Substitutions in an antibody Fv against a plasmid stabilization protein

The target was a plasmid stabilization protein from Bdellovibrionales, possibly one domain of it: MALYEIEEADQFLKDVEEAAVWILITNLEQSESLANKKVNDLKTDLDSLRERLRSYPESGEAGEVPGLRRFPIYEGRYSAKWIVIHSARLVTLVALSDSKYPRQLRQFHIDDDE

The starting Fv, numbered sequentially along its heavy (H:) and light (L:) chains: VH: QVQLTESGPGLVAPSQSLSITCTVSGFSLTDYAVHWVRQPPGKGLEWLVVIRLDGDTDYNSALKSRLSISKDNSKSQVFLKMNSLQTDDTAMYYCARGVSMDYWGQGTTLTVSS VL: DIELTQSPATLSVTPGDSVSLSCRASQSVNRLLHWYQQKSHESPRLLIKYASRLLSGIPSRFSGSGSGTDFTLSINSVETEDFGMYFCQQSESPPYTFGGGTKLEIK

Structure prediction before any mutation:
Amino acid sequence: MALYEIEEADQFLKDVEEAAVWILITNLEQSESLANKKVNDLKTDLDSLRERLRSYPESGEAGEVPGLRRFPIYEGRYSAKWIVIHSARLVTLVALSDSKYPRQLRQFHIDDDE
Amino acid sequence: QVQLTESGPGLVAPSQSLSITCTVSGFSLTDYAVHWVRQPPGKGLEWLVVIRLDGDTDYNSALKSRLSISKDNSKSQVFLKMNSLQTDDTAMYYCARGVSMDYWGQGTTLTVSS
Amino acid sequence: DIELTQSPATLSVTPGDSVSLSCRASQSVNRLLHWYQQKSHESPRLLIKYASRLLSGIPSRFSGSGSGTDFTLSINSVETEDFGMYFCQQSESPPYTFGGGTKLEIK
């Protein structure tokens, strides 16, 4: 069973940063330690997803456009989205969508940053 | 910080064997492939071999009979061996990370001379 | 083996000129084509991966395009720091070959 490299597109990294900031801000008034814990929960879920995708790149559900895969994380608040390039043994994480406020999607491929 | 560092013997006599080591930090060898690439003085780049995160390998067919690659994940080291050295094996030898080779070592010079 | 042919071999320009470097593959590499810059006595530096994805920290005057067999690296308004060698490389099928390079030099 081949293992896949995980790559993260710029939009995915931006989405993760935005999610982390949102989680931090919305919990900070209650307690700084709670806010940090909840940000770490997101990071842990992302780490678990990365590990699964190395062995099971085709796991999760079909996404909104051809070739896109998706999987809910952080108790369903976010949907992680990726594409698989089997010839390179590569998974590219392309977006982390807020399930409550989803972004309008375009056709995705390996170099889709905008 | 992602870093790769090559170390090798520098000067070797013809017909002898080369052993060079790529030591990596800032990432795990269980997450990324590592490639070896060489560059003769004043010439272009020649891909040699890859060892992937699961230990699978592919070799440049022109050199396959003389090359072997292995790694020790726990020591963060990748080992390249090349037998039956000739003067035209004189080159800079680089290791590089990942499908797109996004990080490179500084290289180690091999001179094959009698 | 997939052969990558880069043209021109040498490109002499004045700072401020815009240039395009060509890489042609002997068979389809889909979008698994990468561009590197190499200056004297340095390791190659990845500029663009997967045909068109600019790496973080690389100036926006660099761009890549193409798919299949024909690929282009473009530099809009060349700066003095851009002179050096440029290589393309494919990761579709082993051996993961490099092109022969294009030398970008000051006119």

All structures and binding outcomes were computed, not measured in a laboratory.

Taken alone, L:Y50→E was predicted to bind less tightly than the starting design, the first baseline. This CDR-L2 tyrosine had hydrogen-bonded to target E7 and packed against E7, L90 and I110. With glutamate, the complex could not be modelled reliably. Removing the ring and placing a negative charge beside E7 were both plausible costs.

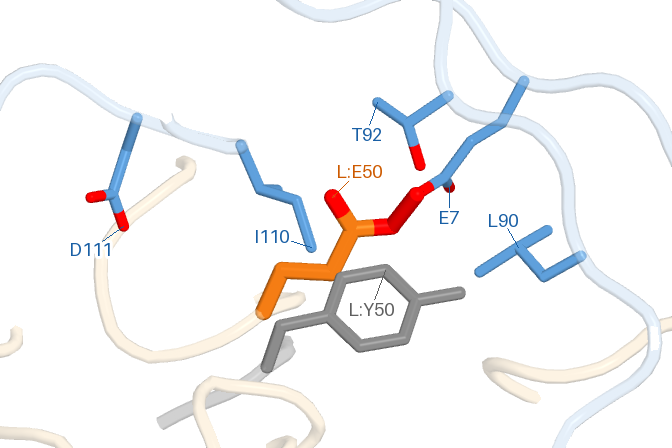
L:Y50→E near target E7, L90, I110 and D111, with the old side chain gray, the new one orange and the target's residues blue. Only one of the repeated predictions is pictured each time, with dashes for its possible hydrogen bonds; the text follows the consensus of the predictions, so the two can differ.

For H:R52→M, the prediction was much looser binding. This CDR-H2 arginine had lain against target R89 despite their shared charge. Methionine removed that apparent repulsion, yet no dependable binding arrangement emerged. Arginines can stack their flat ends together, so the pairing may have been useful.

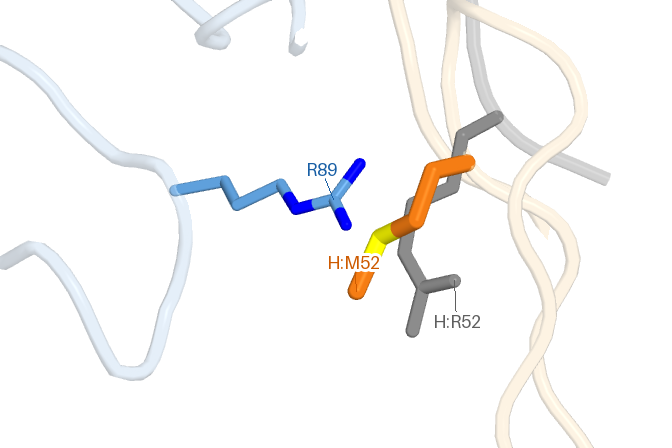
H:R52→M beside target R89.

The H:Y32→K + L:Y96→M variant was expected to gain a great deal of affinity, and it became the baseline. In CDR-H1, the tyrosine had only grazed target E5 and I6. Lysine packed along E5, formed a salt bridge with it and hydrogen-bonded to the I6 backbone, although H:D31 stopped packing on target R54. Neither residue at L:96, in CDR-L3, made steady contact with the target. The lysine was the more visible change, but the gain belonged to the pair.

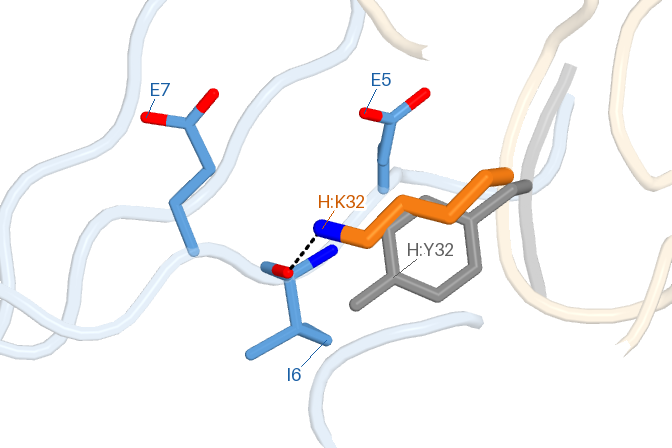
H:Y32→K beside target E5, I6 and E7.

On its own, H:K32→N was modelled as binding far less tightly than the new baseline. Asparagine hydrogen-bonded to target E5 but gave up the packing, the salt bridge and the bond to I6. H:V99 also stopped packing on E5, while H:D54 gained a salt bridge to target R89. Asparagine was perhaps too short to lie along this target strand.

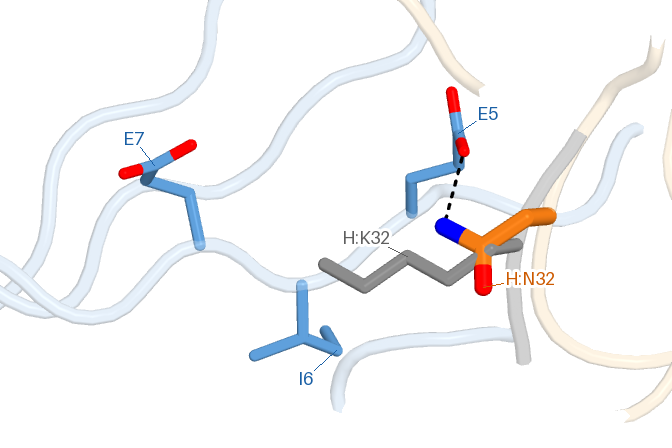
H:K32→N beside target E5, I6 and E7.

With H:R52→E, predicted binding was much looser. Glutamate might have been expected to attract target R89, which the arginine had packed against, but the model found no convincing complex. Charge matching alone was evidently a poor guide here, possibly because H:D54 and H:D56 already made the loop acidic.

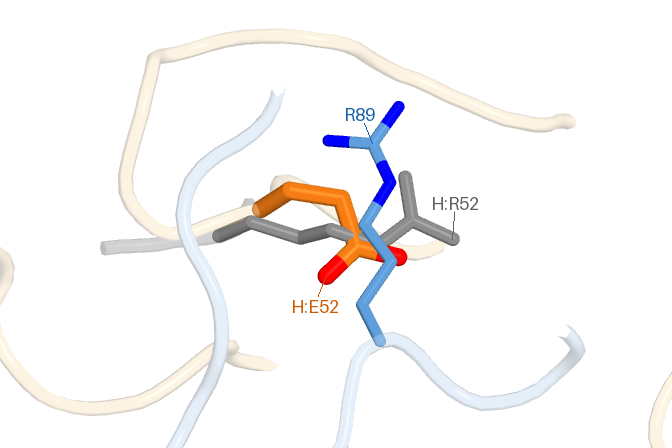
H:R52→E beside target R89.

The H:D56→N + L:S56→R variant was expected to keep about the same affinity, and it was not carried forward. In CDR-H2, the salt bridge to target R89 became a hydrogen bond. In CDR-L2, a position without steady target contact gained a salt bridge to target D10. A loss and a gain may have cancelled, or neither may have mattered much.

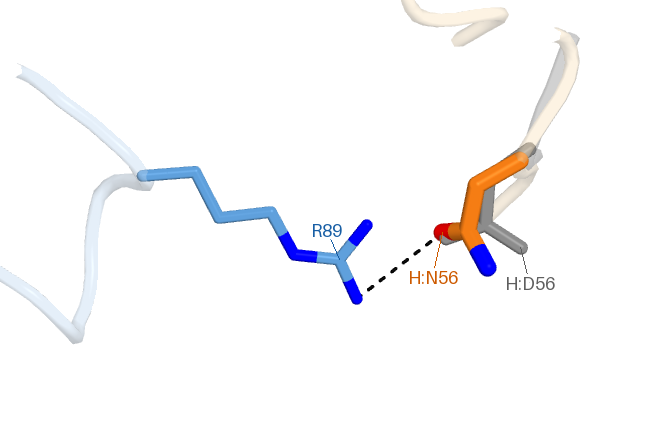
H:D56→N beside target R89.

Together, H:D31→Y + H:D56→G were predicted to bind less tightly than the baseline. In CDR-H1, tyrosine exchanged a salt bridge with target R54 for packing on R54 and E51 and a hydrogen bond to E51. Glycine lost the contact with target R89. Elsewhere, H:D54 bridged to R89 and H:T30 made a backbone hydrogen bond to R54, but H:L53 left target Y4. The cost could not be assigned to either substitution.

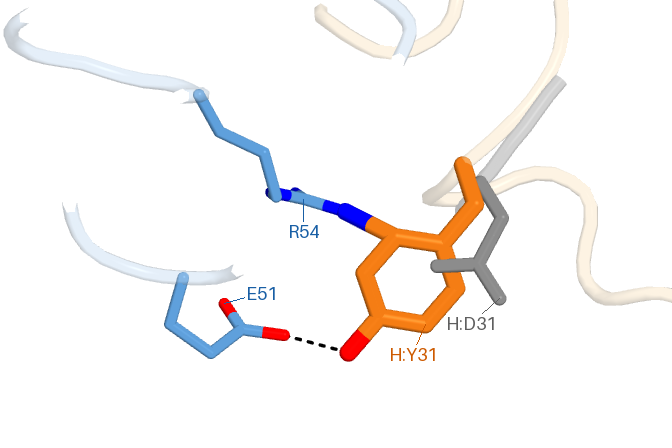
H:D31→Y beside target E51 and R54.

For H:K32→P, the model indicated much looser binding and gave no trustworthy placement of the Fv. Proline could not reproduce the lysine's reach to target E5 and I6. Its rigid ring may also have distorted CDR-H1 next to H:A33, which made a backbone hydrogen bond with E5.

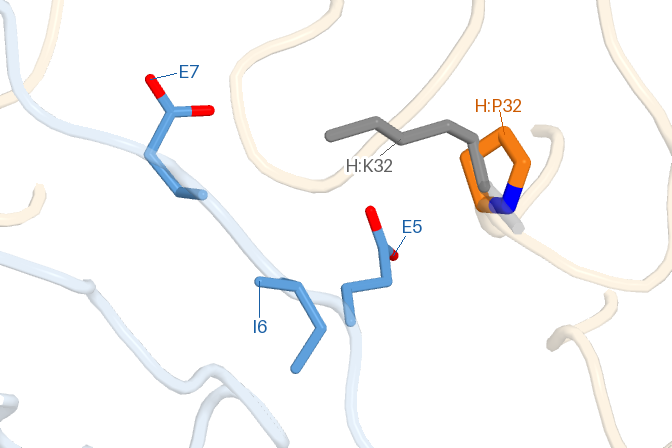
H:K32→P beside target E5, I6 and E7.

The H:R52→Y + L:L32→P variant was expected to lose much of its affinity. The arginine had rested on target R89 and the CDR-L1 leucine on target I85 and A88, and without them the binding geometry was uncertain. The result fitted the earlier sensitivity of H:52, though proline could have done damage of its own.

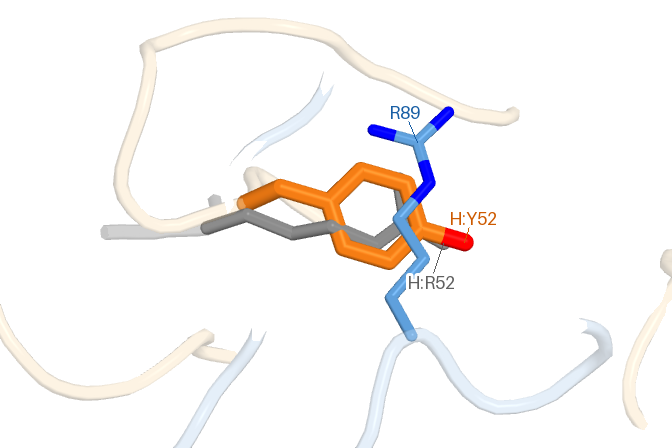
H:R52→Y beside target R89.

By itself, H:S100→K was predicted to bind far less tightly. This CDR-H3 serine had scarcely reached target E7, and lysine formed a salt bridge with it. However, L:K49 lost its own bridge to E7, H:V99 stopped packing on target E5, and L:L32 shifted from target A88 to I110. New hydrogen bonds from H:T30 to target R54 and from L:R53 to the target D111 backbone did not compensate. The lysine seemed to displace an existing partner of E7 and unsettle its neighbors.

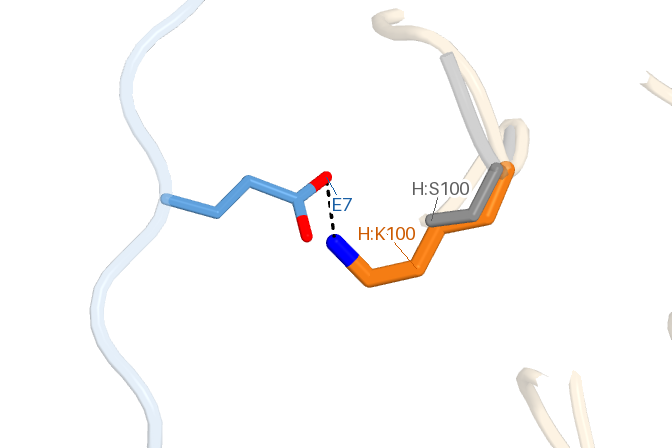
H:S100→K beside target E7.

With H:A33→N, modelled binding was tighter, and the substitution joined the baseline. Asparagine kept this CDR-H1 position's backbone hydrogen bond with target E5 and added another hydrogen bond to the same residue. A compact amide probably suited the site because it could engage the glutamate without displacing anything.

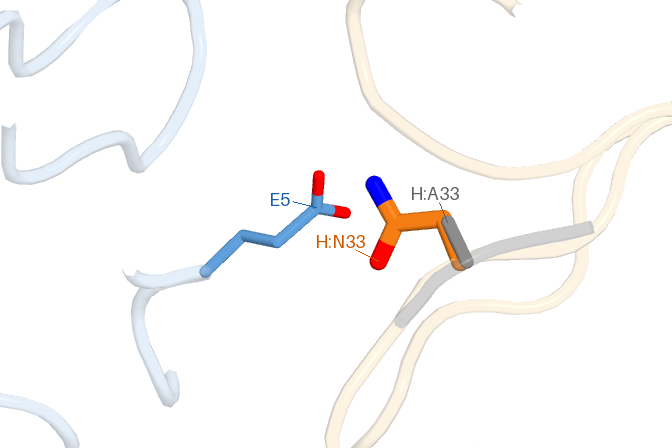
H:A33→N beside target E5.

The H:N33→W variant was expected to suffer a large loss of affinity. Asparagine had held target E5 through two hydrogen bonds, whereas tryptophan yielded no reliable complex. Since little alanine had been tolerated, excess bulk was a likelier cause than the missing amide.

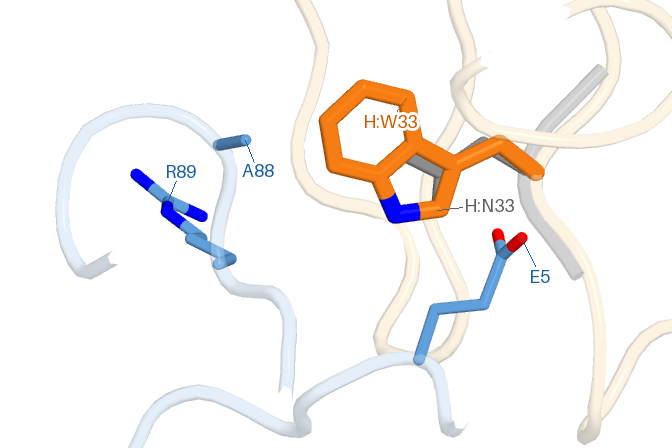
H:N33→W near target E5, A88 and R89.

Taken alone, H:D54→H was predicted to bind far less tightly than the baseline. This CDR-H2 aspartate had packed on target L3 and hydrogen-bonded to its backbone. With histidine, the model could not settle on a binding arrangement. A larger ring may have been unable to meet that backbone as the short carboxylate had.

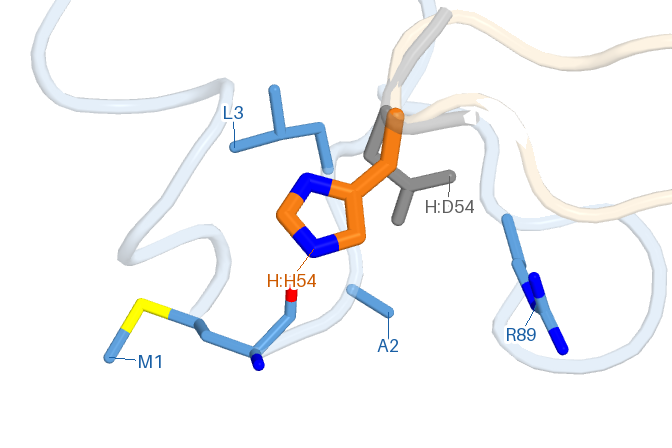
H:D54→H near target M1, A2, L3 and R89.

For H:D31→H, the prediction was tighter binding, and this variant became the baseline. Histidine replaced the salt bridge to target R54 with a hydrogen bond and packing against that helix residue. The gain came even though H:K32 lost its salt bridge to target E5. A polar ring may have fitted R54 better, while also removing a negative charge from the vicinity of target E51.

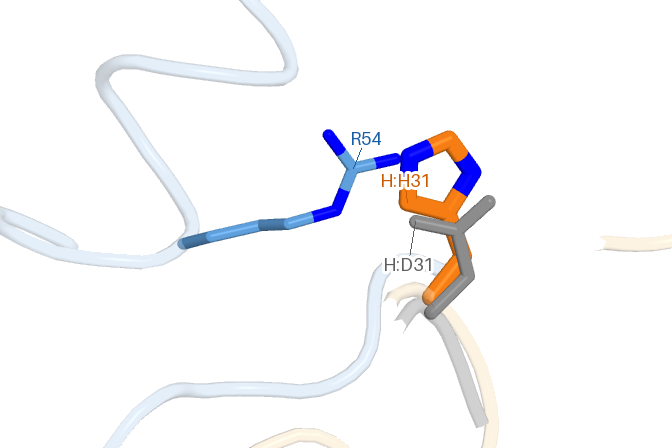
H:D31→H beside target R54.

The H:D56→Y + L:S52→Y variant was expected to lose affinity heavily. The aspartate had bridged to target R89, and the CDR-L2 serine had hydrogen-bonded to target D111. With two tyrosines there was no credible bound structure. Either ring might have crowded a site previously served by a small polar group.

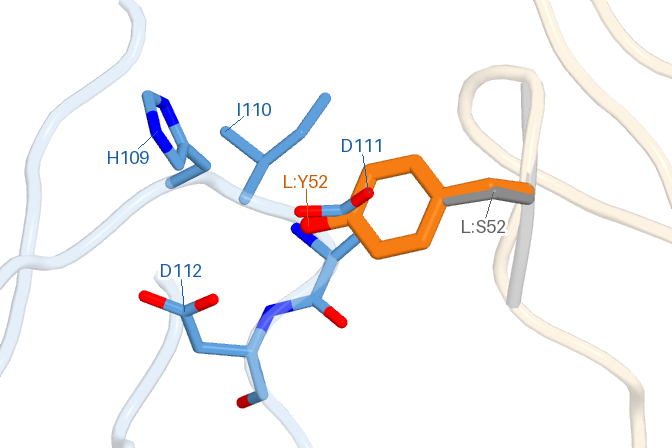
L:S52→Y, laid onto the earlier design's pose, near target H109, I110, D111 and D112.

On its own, L:R53→H was modelled as binding about as tightly as the baseline, which stayed in place. This CDR-L2 arginine had formed a salt bridge with target E7, hydrogen-bonded to the I110 backbone and packed on D111. Histidine made no steady target contact. The contacts did not explain why so much could be given up at so little cost.

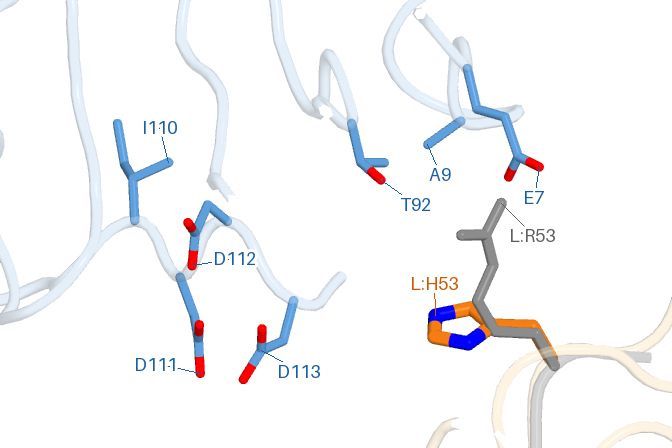
L:R53→H near target E7, A9, I110, D111 and D113.

With H:K32→Y, predicted binding was essentially unchanged, and the lysine was retained. The restored tyrosine packed on target E5 but made no bond to the I6 backbone, and H:N33 lost one of its hydrogen bonds to E5. With H:H31 and H:N33 present, a positive charge at H:32 therefore appeared unnecessary, and covering E5 may have been enough. This was another reason not to credit lysine alone for the earlier paired gain.

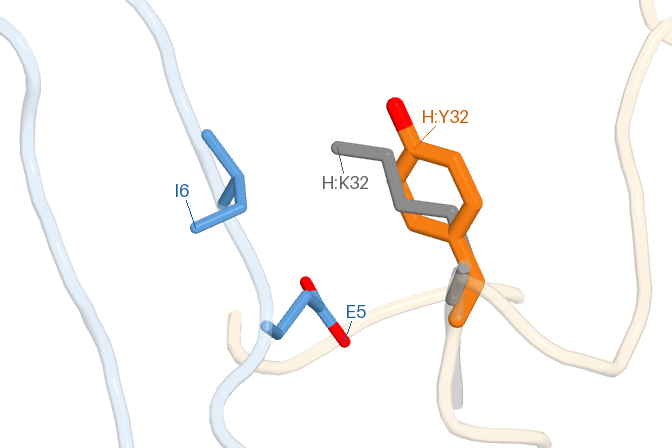
H:K32→Y beside target E5 and I6.

The best design carried H:D31→H + H:Y32→K + H:A33→N + L:Y96→M. It had a confidently modelled interface and was predicted to bind far more tightly than the starting Fv.

Its sequence was: VH: QVQLTESGPGLVAPSQSLSITCTVSGFSLTHKNVHWVRQPPGKGLEWLVVIRLDGDTDYNSALKSRLSISKDNSKSQVFLKMNSLQTDDTAMYYCARGVSMDYWGQGTTLTVSS VL: DIELTQSPATLSVTPGDSVSLSCRASQSVNRLLHWYQQKSHESPRLLIKYASRLLSGIPSRFSGSGSGTDFTLSINSVETEDFGMYFCQQSESPPMTFGGGTKLEIK

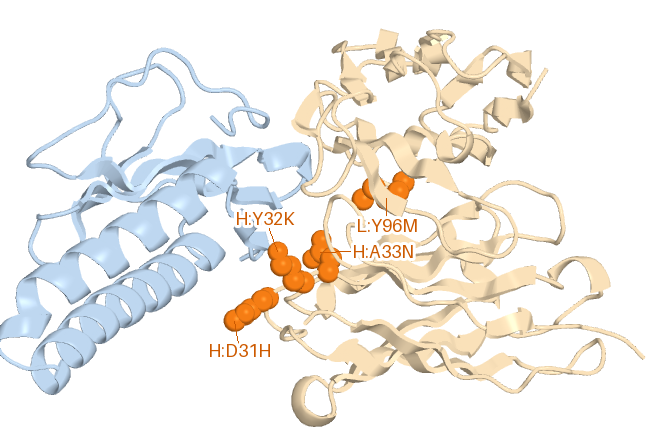
The whole final complex, with the target pale blue, the binder pale orange and the side chains that differ from the start as orange spheres.

Overall, the predictions favored a close fit of CDR-H1 to the target strand around E5 and to R54 on the helix. That meant histidine at H:31, a side chain able to pack on E5 at H:32 (lysine or, in the final setting, tyrosine), and a compact hydrogen-bonding asparagine at H:33. They also favored keeping arginine at H:52 against target R89, aspartate at H:54 against the target L3 backbone, and the L:Y50 ring over target E7, L90 and I110. Small polar residues at H:56 and L:52 looked prudent, although these were changed only in pairs. L:R53 appeared replaceable, and the contribution of L:M96 remained unresolved.

The predictions argued against asparagine or proline at H:32, bulk at H:33 or H:54, and substitutions justified by charge alone. Both glutamate at H:52 and lysine at H:100 offered an opposite charge to a target residue, and both sharply weakened predicted binding.